The target was a DUF2442 domain-containing protein from Bacillota: MNKDINYYLSRGFDAKAAEYFSNGRKIIQAVTANDDFTLTLHFDNGEVRLLDMKPVLLPGTVFEPFSKIENFKRVYLDSSHCVSWDIDPAIDSTVVWSNKIDLCPDSCYMDSQPIKGGI

The starting design was a 72-residue minibinder: GEKEIKEILLEMIEKEAEKSKGYPLEGAYNELSSEDKKKLLEEFPNFDPSEYPSIAPTPEILVDFIYDELKN

Modelled complex:
């Protein structure tokens, strides 16, 4: 059986995370980068969600280079279903792991919003 | 033992934090030294880095959560 909200709360998770984990972790099946620095995410439960990346792309973070739209659009799903980018597009991140930056599916789901009129 | 396992878990979490939003452990697990991977798998042969939350309020909360889950 899946653990309930109180299981996660008692272990120090905040209410939003506890609710998410108590309903089961989601897996990203597809990602699309949009021109306005949002991501359209398709999850294994059939949901389609919109994630606003502007708060993540702030100066001083490892994600800052992807505040250029051409770089942002090079997004992909890695073999672990994480939303990923390569720091240097000439380097194979499956060989040089440190060349990949990514977002975990848990944060992608929790920080995204359902698309109105979609599933 | 507990101290050694928690140190390995924390190493993975801290490595992921440098390059990720969150702590998805799969990459850092694959980058563990042969010695650390051996220590982890000797105590927990069925360890699966994909089975655990990849976010938490602090690294310490996540370490303690994963270790408690491993003991069950």
């Amino acid at each position: 059986m899946n653990k309930d909200i109180n299981y996660y709360l008692s272990r120090g998770f905040d209410a939003k995370a506890a609710e998410y984990f108590s309903n089961g972790r989601k897996i990203i099946q597809a990602v699309t980068a949009n021109d306005d620095f949002t991501l359209t995410l398709h999850f294994d439960n059939g949901e389609v969600r919109l994630l606003d990346m502007k708060p993540v792309l702030l100066p001083g973070t490892v994600f800052e280079p992807f505040s250029k739209i051409e770089n942002f659009k090079r997004v992909y799903l890695d073999s672990s279903h994480c939303v990923s980018w390569d720091i240097d597009p000439a380097i194979d991140s499956t060989v040089v792991w440190s060349n990949k930056i990514d977002l975990c599916p848990d944060s992608c789901y929790m920080d995204s919003q359902p698309i109105k009129g979609g599933i | 033992g507990e101290k050694e396992i928690k140190e390995i878990l924390l190493e993975m979490i801290e490595k992921e934090a440098e390059k990720s939003k969150g702590y998805p452990l799969e990459g850092a697990y694959n980058e563990l030294s042969s010695e650390d991977k051996k220590k982890l798998l000797e105590e927990f042969p069925n360890f699966d880095p994909s089975e655990y939350p990849s976010i938490a309020p602090t690294p310490e909360i996540l370490v303690d959560f994963i270790y408690d889950e491993l003991k069950n």

The site had two main regions. In one, the binder's first two helices lay against target Trp97, while the loop between them paired its backbone with the target around Asp102. In the other, a later loop and the fourth helix covered a largely hydrophobic surface including target Tyr7, Tyr8, Phe13 and Phe21, bordered by Arg25 and Asp106. All structures and binding outcomes here were computed, not measured. Each variant was made from the current lead, initially the starting design, and compared with it.

The first edit, S54M, replaced a binder loop serine that rested on target Cys104 and hydrogen-bonded to Asp106 through both backbone and side chain. Following this edit, predicted binding was greatly reduced. Met54 made no stable contact with the target. Methionine is longer than serine and has no hydroxyl, so it probably could neither fit the space nor satisfy the aspartate.

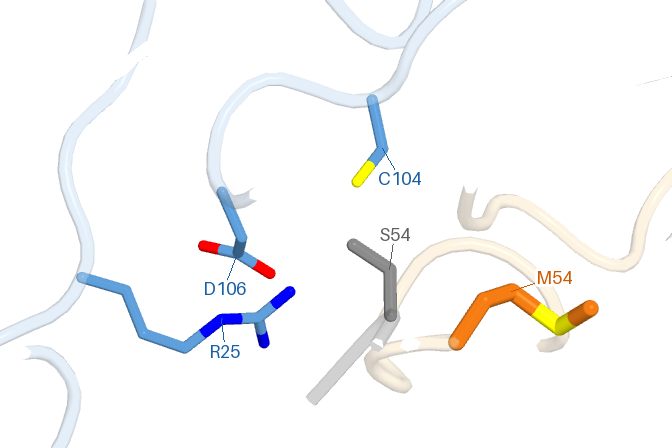
S54M is shown with the old side chain in gray, the new one in orange, and target Arg25, Cys104 and Asp106 in blue. Only one of the repeated predictions is pictured each time, with dashes for its possible hydrogen bonds; the text counts only contacts that most of the models share.

Y52R changed a loop tyrosine whose backbone hydrogen-bonded to target Arg25. The calculations indicated that it disfavored complex formation. The backbone bond survived, but binder Pro53 lost target Phe13, and binder Glu69 lost target Tyr7. A positive charge near Arg25, or removal of the ring, may have unsettled the loop.

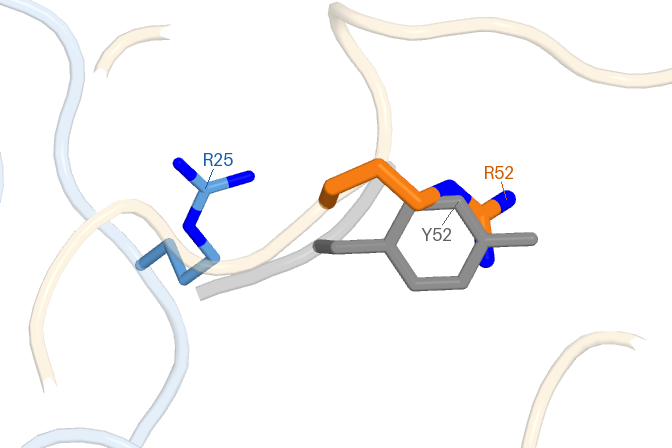
Y52R is shown beside target Arg25.

K19Y altered a first-helix lysine that lay against target Trp97 and Ser98 and bonded to the backbones of Lys100 and Asp102. Compared with the current lead, it produced looser predicted binding. Tyr19 kept most of these contacts but lost the bond to Lys100. That bond was apparently worth more than relief from having two lysines close together.

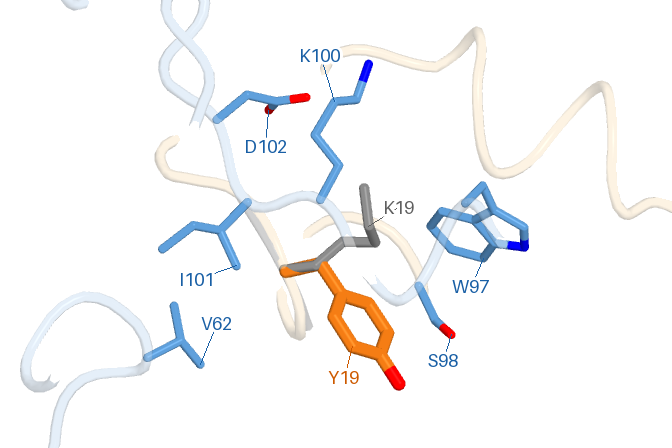
K19Y is shown with target Trp97, Ser98, Lys100 and Asp102.

P53H and F65I were made together. Binder Pro53, in the loop, had touched target Phe13 and Phe21, while Phe65, in the fourth helix, had nestled among target Tyr7, Tyr8, Arg11 and Phe13. This variant was predicted to bind far worse. His53 instead met target Arg25 and Pro105, and Ile65 kept only Phe13. Poorer coverage of the aromatic surface was the likely cause, though neither edit could be blamed alone.

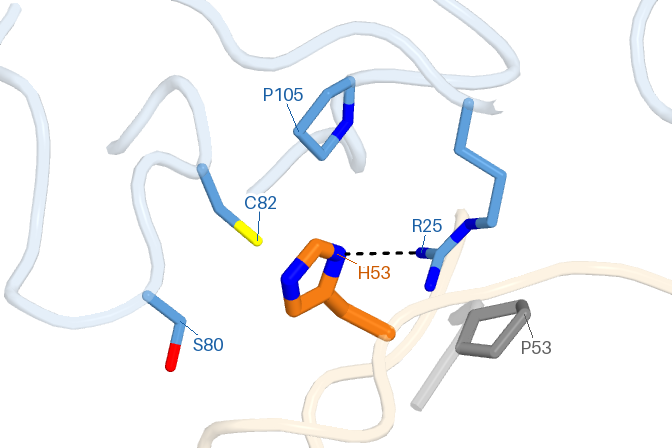
P53H is shown near target Arg25 and Pro105, with the old binder superimposed on the new pose.

E16D shortened a first-helix glutamate that touched target Trp97 and sat near Asp102, while Y52F removed the hydroxyl from the tyrosine whose backbone held target Arg25. With both in the binder, modelled affinity fell. The Trp97 and Arg25 contacts remained, and Asp16 avoided the like charge of Asp102. Elsewhere, binder Lys21 lost target Phe63 and binder Ala28 lost Trp97, but new hydrogen bonds also formed, so the contacts gave no clear explanation.

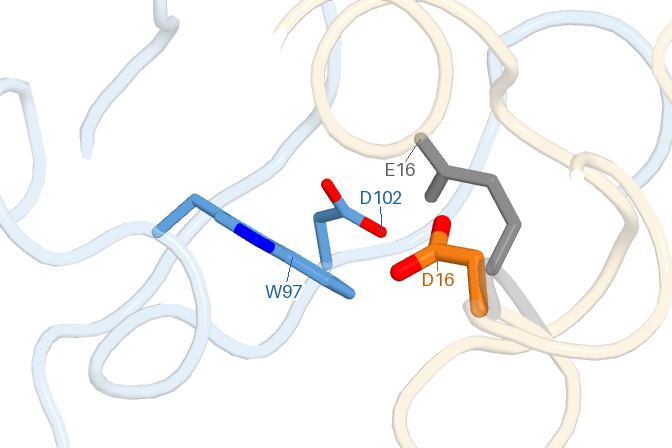
E16D is shown with target Trp97 and Asp102.

I55Y replaced a loop isoleucine that touched target Phe21, Asp106, Ser107 and Met110. The prediction classed it as affinity-enhancing, and it became the current lead. Tyr55 kept Phe21 and Met110, traded the other contacts for Ala17 and Asp14, and hydrogen-bonded to Asp14. Binder Ile61 also gained target Phe13. The ring probably spanned this hydrophobic patch better, placing its hydroxyl at the polar rim.

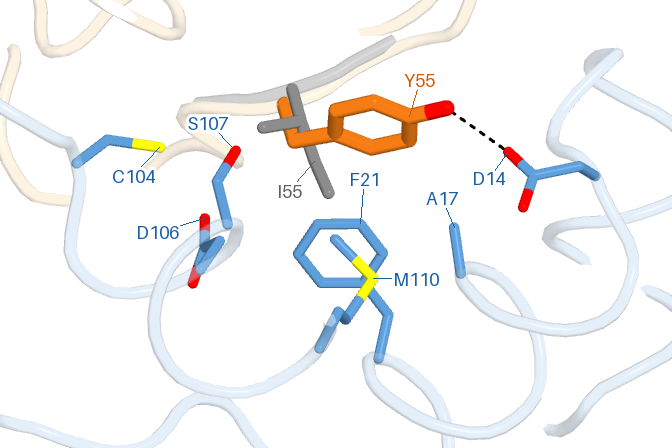
I55Y is shown with target Asp14, Ala17, Phe21 and Met110.

S54T added a methyl group to the serine at target Cys104 and Asp106, and I61V trimmed a fourth-helix residue lying on target Gly12 and Phe13. Following these edits, predicted binding was enhanced, and both joined I55Y in the current lead. Both new residues kept their predecessors' contacts, while binder Ser50 lost a backbone bond to target Arg25, so the contacts did not explain the gain. Branched threonine may have stiffened the loop, but the effects of the two edits were not separated.

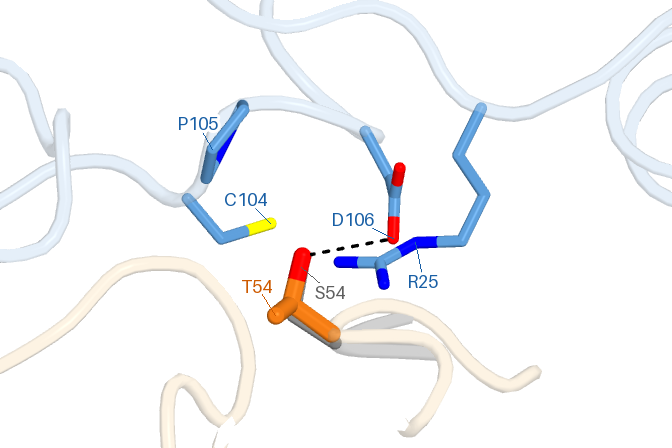
S54T is shown with target Arg25, Cys104, Pro105 and Asp106.

Y55T removed the ring that reached target Asp14, Ala17, Phe21 and Met110. According to the calculations, it disfavored complex formation. Thr55 touched only Phe21, and was presumably too short to cover the patch.

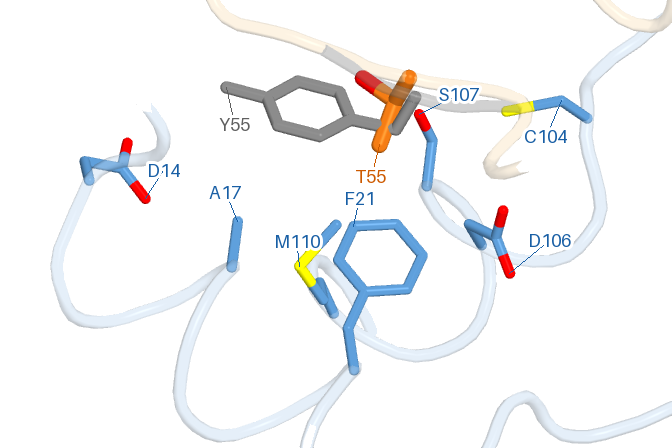
Y55T is shown against target Asp14, Ala17, Phe21 and Met110.

G22D gave a side chain to a loop glycine that only grazed target Cys104. Relative to the current lead, modelled binding was looser. Asp22 hydrogen-bonded to target Ser107 and the Cys104 backbone, but binder Lys21 lost its backbone pairing with Asp102 and Cys104. Glycine allows backbone angles that other residues resist, and the pairing may have depended on that freedom.

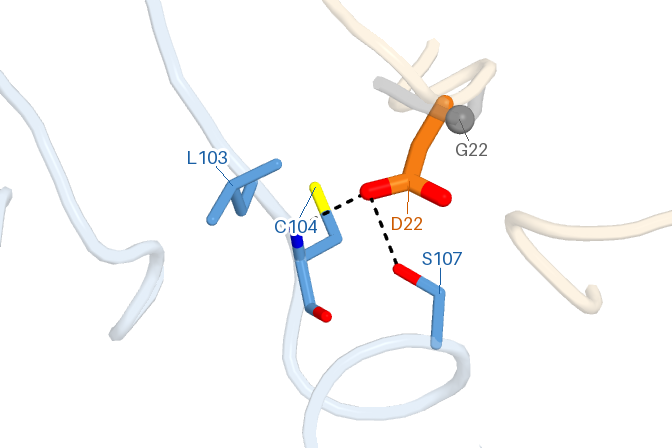
G22D is shown with target Leu103, Cys104 and Ser107.

E26R reversed the charge of a second-helix glutamate that, in the current lead, hydrogen-bonded to target Ser80. The variant was expected to bind much worse. Arg26 hardly reached Ser80, and binder Tyr55 lost target Phe21. This second loss suggested that the edit had disturbed the binder's seating as well as one bond.

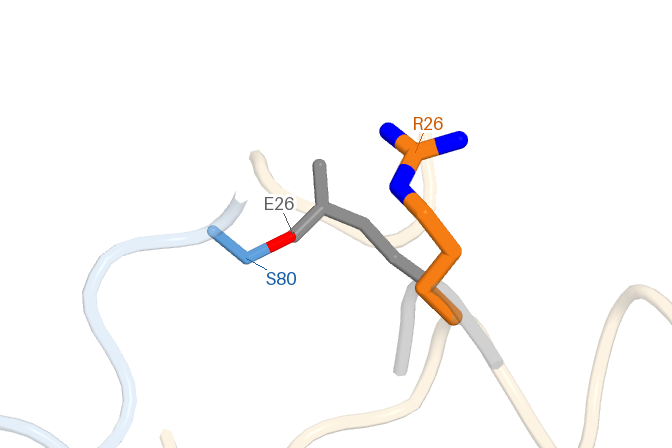
E26R is shown beside target Ser80.

S20D replaced a loop serine that hydrogen-bonded to target Asp102. With this edit in the binder, predicted affinity fell sharply. Asp20 bonded to the Asp102 backbone but brought two negative charges together, and binder Lys19 lost its own backbone bond to Asp102. Repulsion probably disrupted the pairing along the target strand.

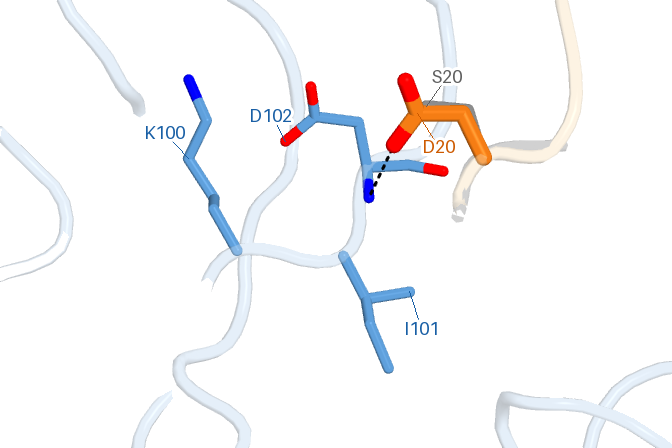
S20D is shown with target Lys100, Ile101 and Asp102.

K21R changed a loop lysine that lay on target Val56, Phe63 and Leu103, paired its backbone with Asp102 and Cys104, and formed a salt bridge with Asp111. It was computed to be affinity-neutral and was not carried forward. Arg21 reproduced all these contacts, likely because both residues offer a long aliphatic stem with a positive tip.

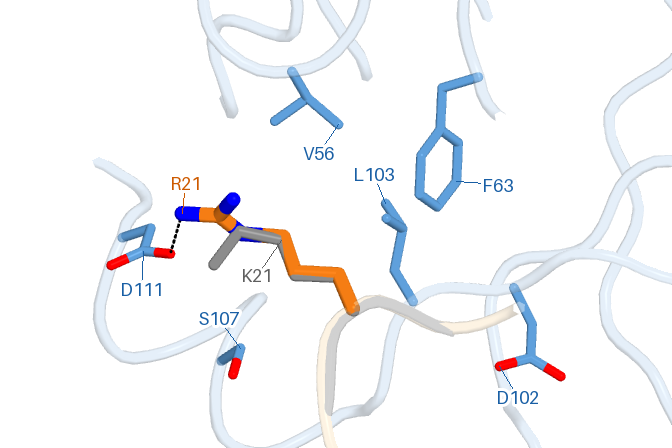
K21R is shown with target Val56, Phe63, Leu103 and Asp111.

Y52F was next combined with T54D. Binder Tyr52 had held target Arg25 through its backbone, and Thr54 had touched target Cys104 and bonded to Asp106. After these edits, computed binding was greatly reduced. Phe52 kept its bond, and Asp54 gained a salt bridge to Arg25 and bonds to the target backbone, but it set a carboxylate against Asp106 where a hydroxyl had been. Binder Lys21 also lost its pairing with Cys104. Repulsion was a plausible cause, although Y52F may have contributed.

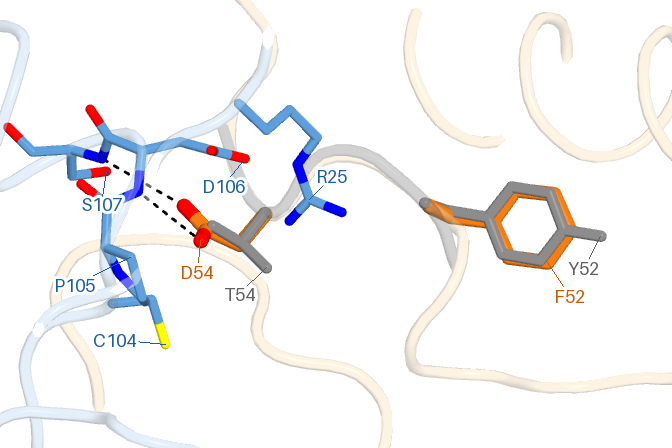
T54D and Y52F are shown with target Arg25, Cys104, Asp106 and Ser107.

E26H and Y55W replaced the glutamate bonded to target Ser80 and the tyrosine spanning target Asp14, Ala17, Phe21 and Met110. The calculations indicated that the pair was roughly neutral toward complex formation, and the current lead was retained. His26 rested against Ser80, while Trp55 touched target Ala17, Ser107 and Met110. Another large aromatic thus seemed workable without the Asp14 bond, unless the two edits had offsetting effects.

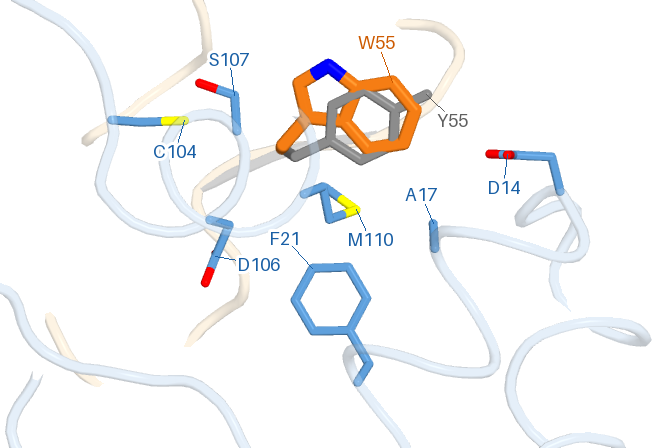
Y55W is shown with target Asp14, Ala17, Ser107 and Met110.

T54F and E69P changed the threonine at target Cys104 and Asp106 and a fourth-helix glutamate bonded to target Tyr7. Against the current lead, they gave looser predicted binding. Phe54 only brushed the target, and Pro69 made no lasting contact, although binder Asp68 picked up target Tyr7 and Arg11. Losing the Asp106 bonds probably mattered, and proline may also have distorted the end of the helix.

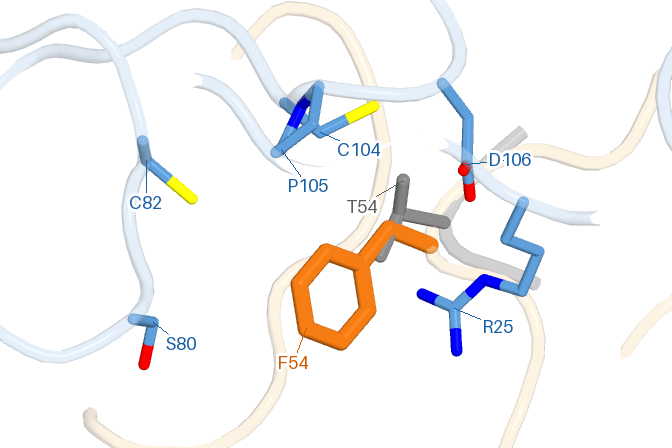
T54F is shown with target Arg25, Cys104 and Asp106.

E51Q and P57N altered two loop residues, a glutamate in marginal contact with target Arg25 and a proline resting on target Phe13. This variant bound far worse in the model. Gln51 stayed marginal, while Asn57 kept Phe13 and bonded to the backbones of target Gly12 and Asp14. Binder Tyr55, however, no longer packed against Asp14. Proline's rigidity may have outweighed the new bonds, though the charge lost at position 51 could also have counted.

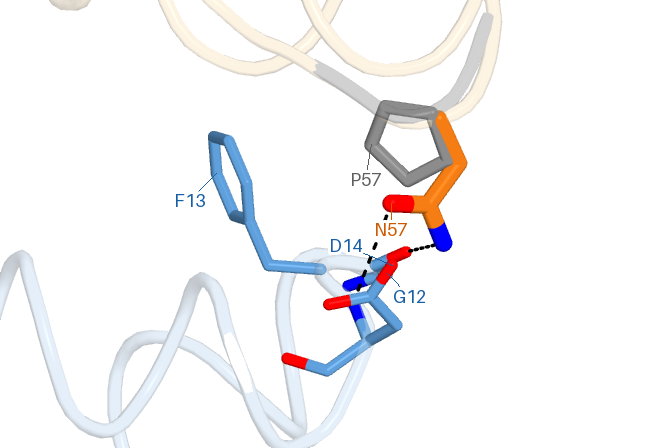
P57N is shown with target Gly12, Phe13 and Asp14.

P24K replaced a loop proline seated on target Cys82 and Cys104. When it was put into the binder, expected affinity fell. Lys24 formed salt bridges with target Asp78 and Asp102, but lost Cys104 and came near the positive Lys100. Salt bridges from a flexible side chain probably did not repay the loss of a compact, rigid ring.

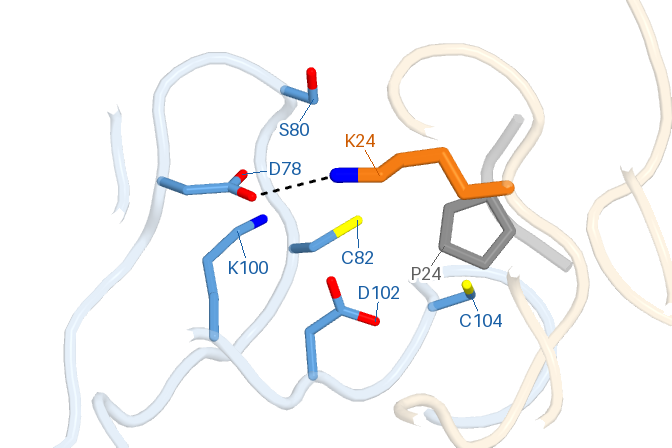
P24K is shown with target Asp78, Cys82, Lys100, Asp102 and Cys104.

Y55I put the original isoleucine in place of the tyrosine on target Asp14, Ala17, Phe21 and Met110. The prediction classed it as strongly affinity-reducing. Ile55 returned to its starting contacts, giving up Asp14 and Ala17, and binder Val61 lost target Phe13. This supported the value of a long aromatic here, though the contacts did not explain why isoleucine cost more than threonine.

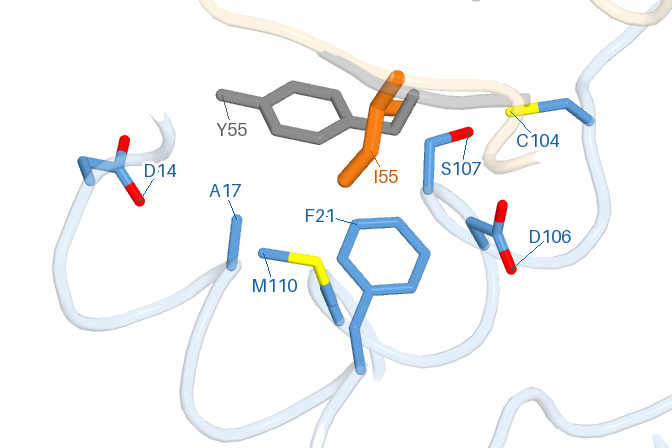
Y55I is shown with target Asp14, Ala17, Phe21, Asp106, Ser107 and Met110.

The best design overall carried S54T, I55Y and I61V. Its interface was confidently modelled, and it was predicted to bind far better than the starting design.

Its sequence was: GEKEIKEILLEMIEKEAEKSKGYPLEGAYNELSSEDKKKLLEEFPNFDPSEYPTYAPTPEVLVDFIYDELKN

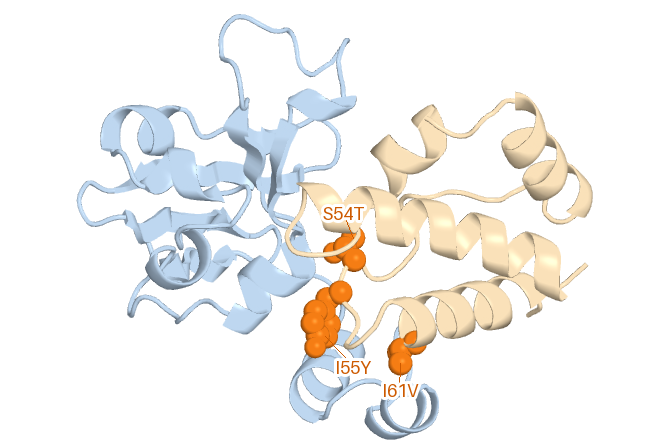
The final complex is shown with the target in pale blue, the binder in pale orange, and the side chains changed by S54T, I55Y and I61V as orange spheres.

Along the target strand around Asp102, the predictions favored intact backbone pairing by binder residues 19 to 21. This meant lysine at 19, an uncharged hydroxyl at 20, and lysine or arginine at 21 to cross the hydrophobic residues and reach target Asp111. Binder Gly22 and Pro24 appeared to shape that loop, while Glu26 held target Ser80.

In the other region, they favored a small hydroxyl residue at binder position 54 to meet target Asp106, and a large aromatic at 55, with tyrosine the best supported. Binder Pro53, Pro57, Val61 and Phe65 supplied nonpolar cover around target Phe13, although these positions were edited only in pairs. The predictions argued against acidic side chains at 20 or 54, bulk at 54, arginine at 26 or 52, and new polar contacts bought at the expense of the loop glycine or prolines.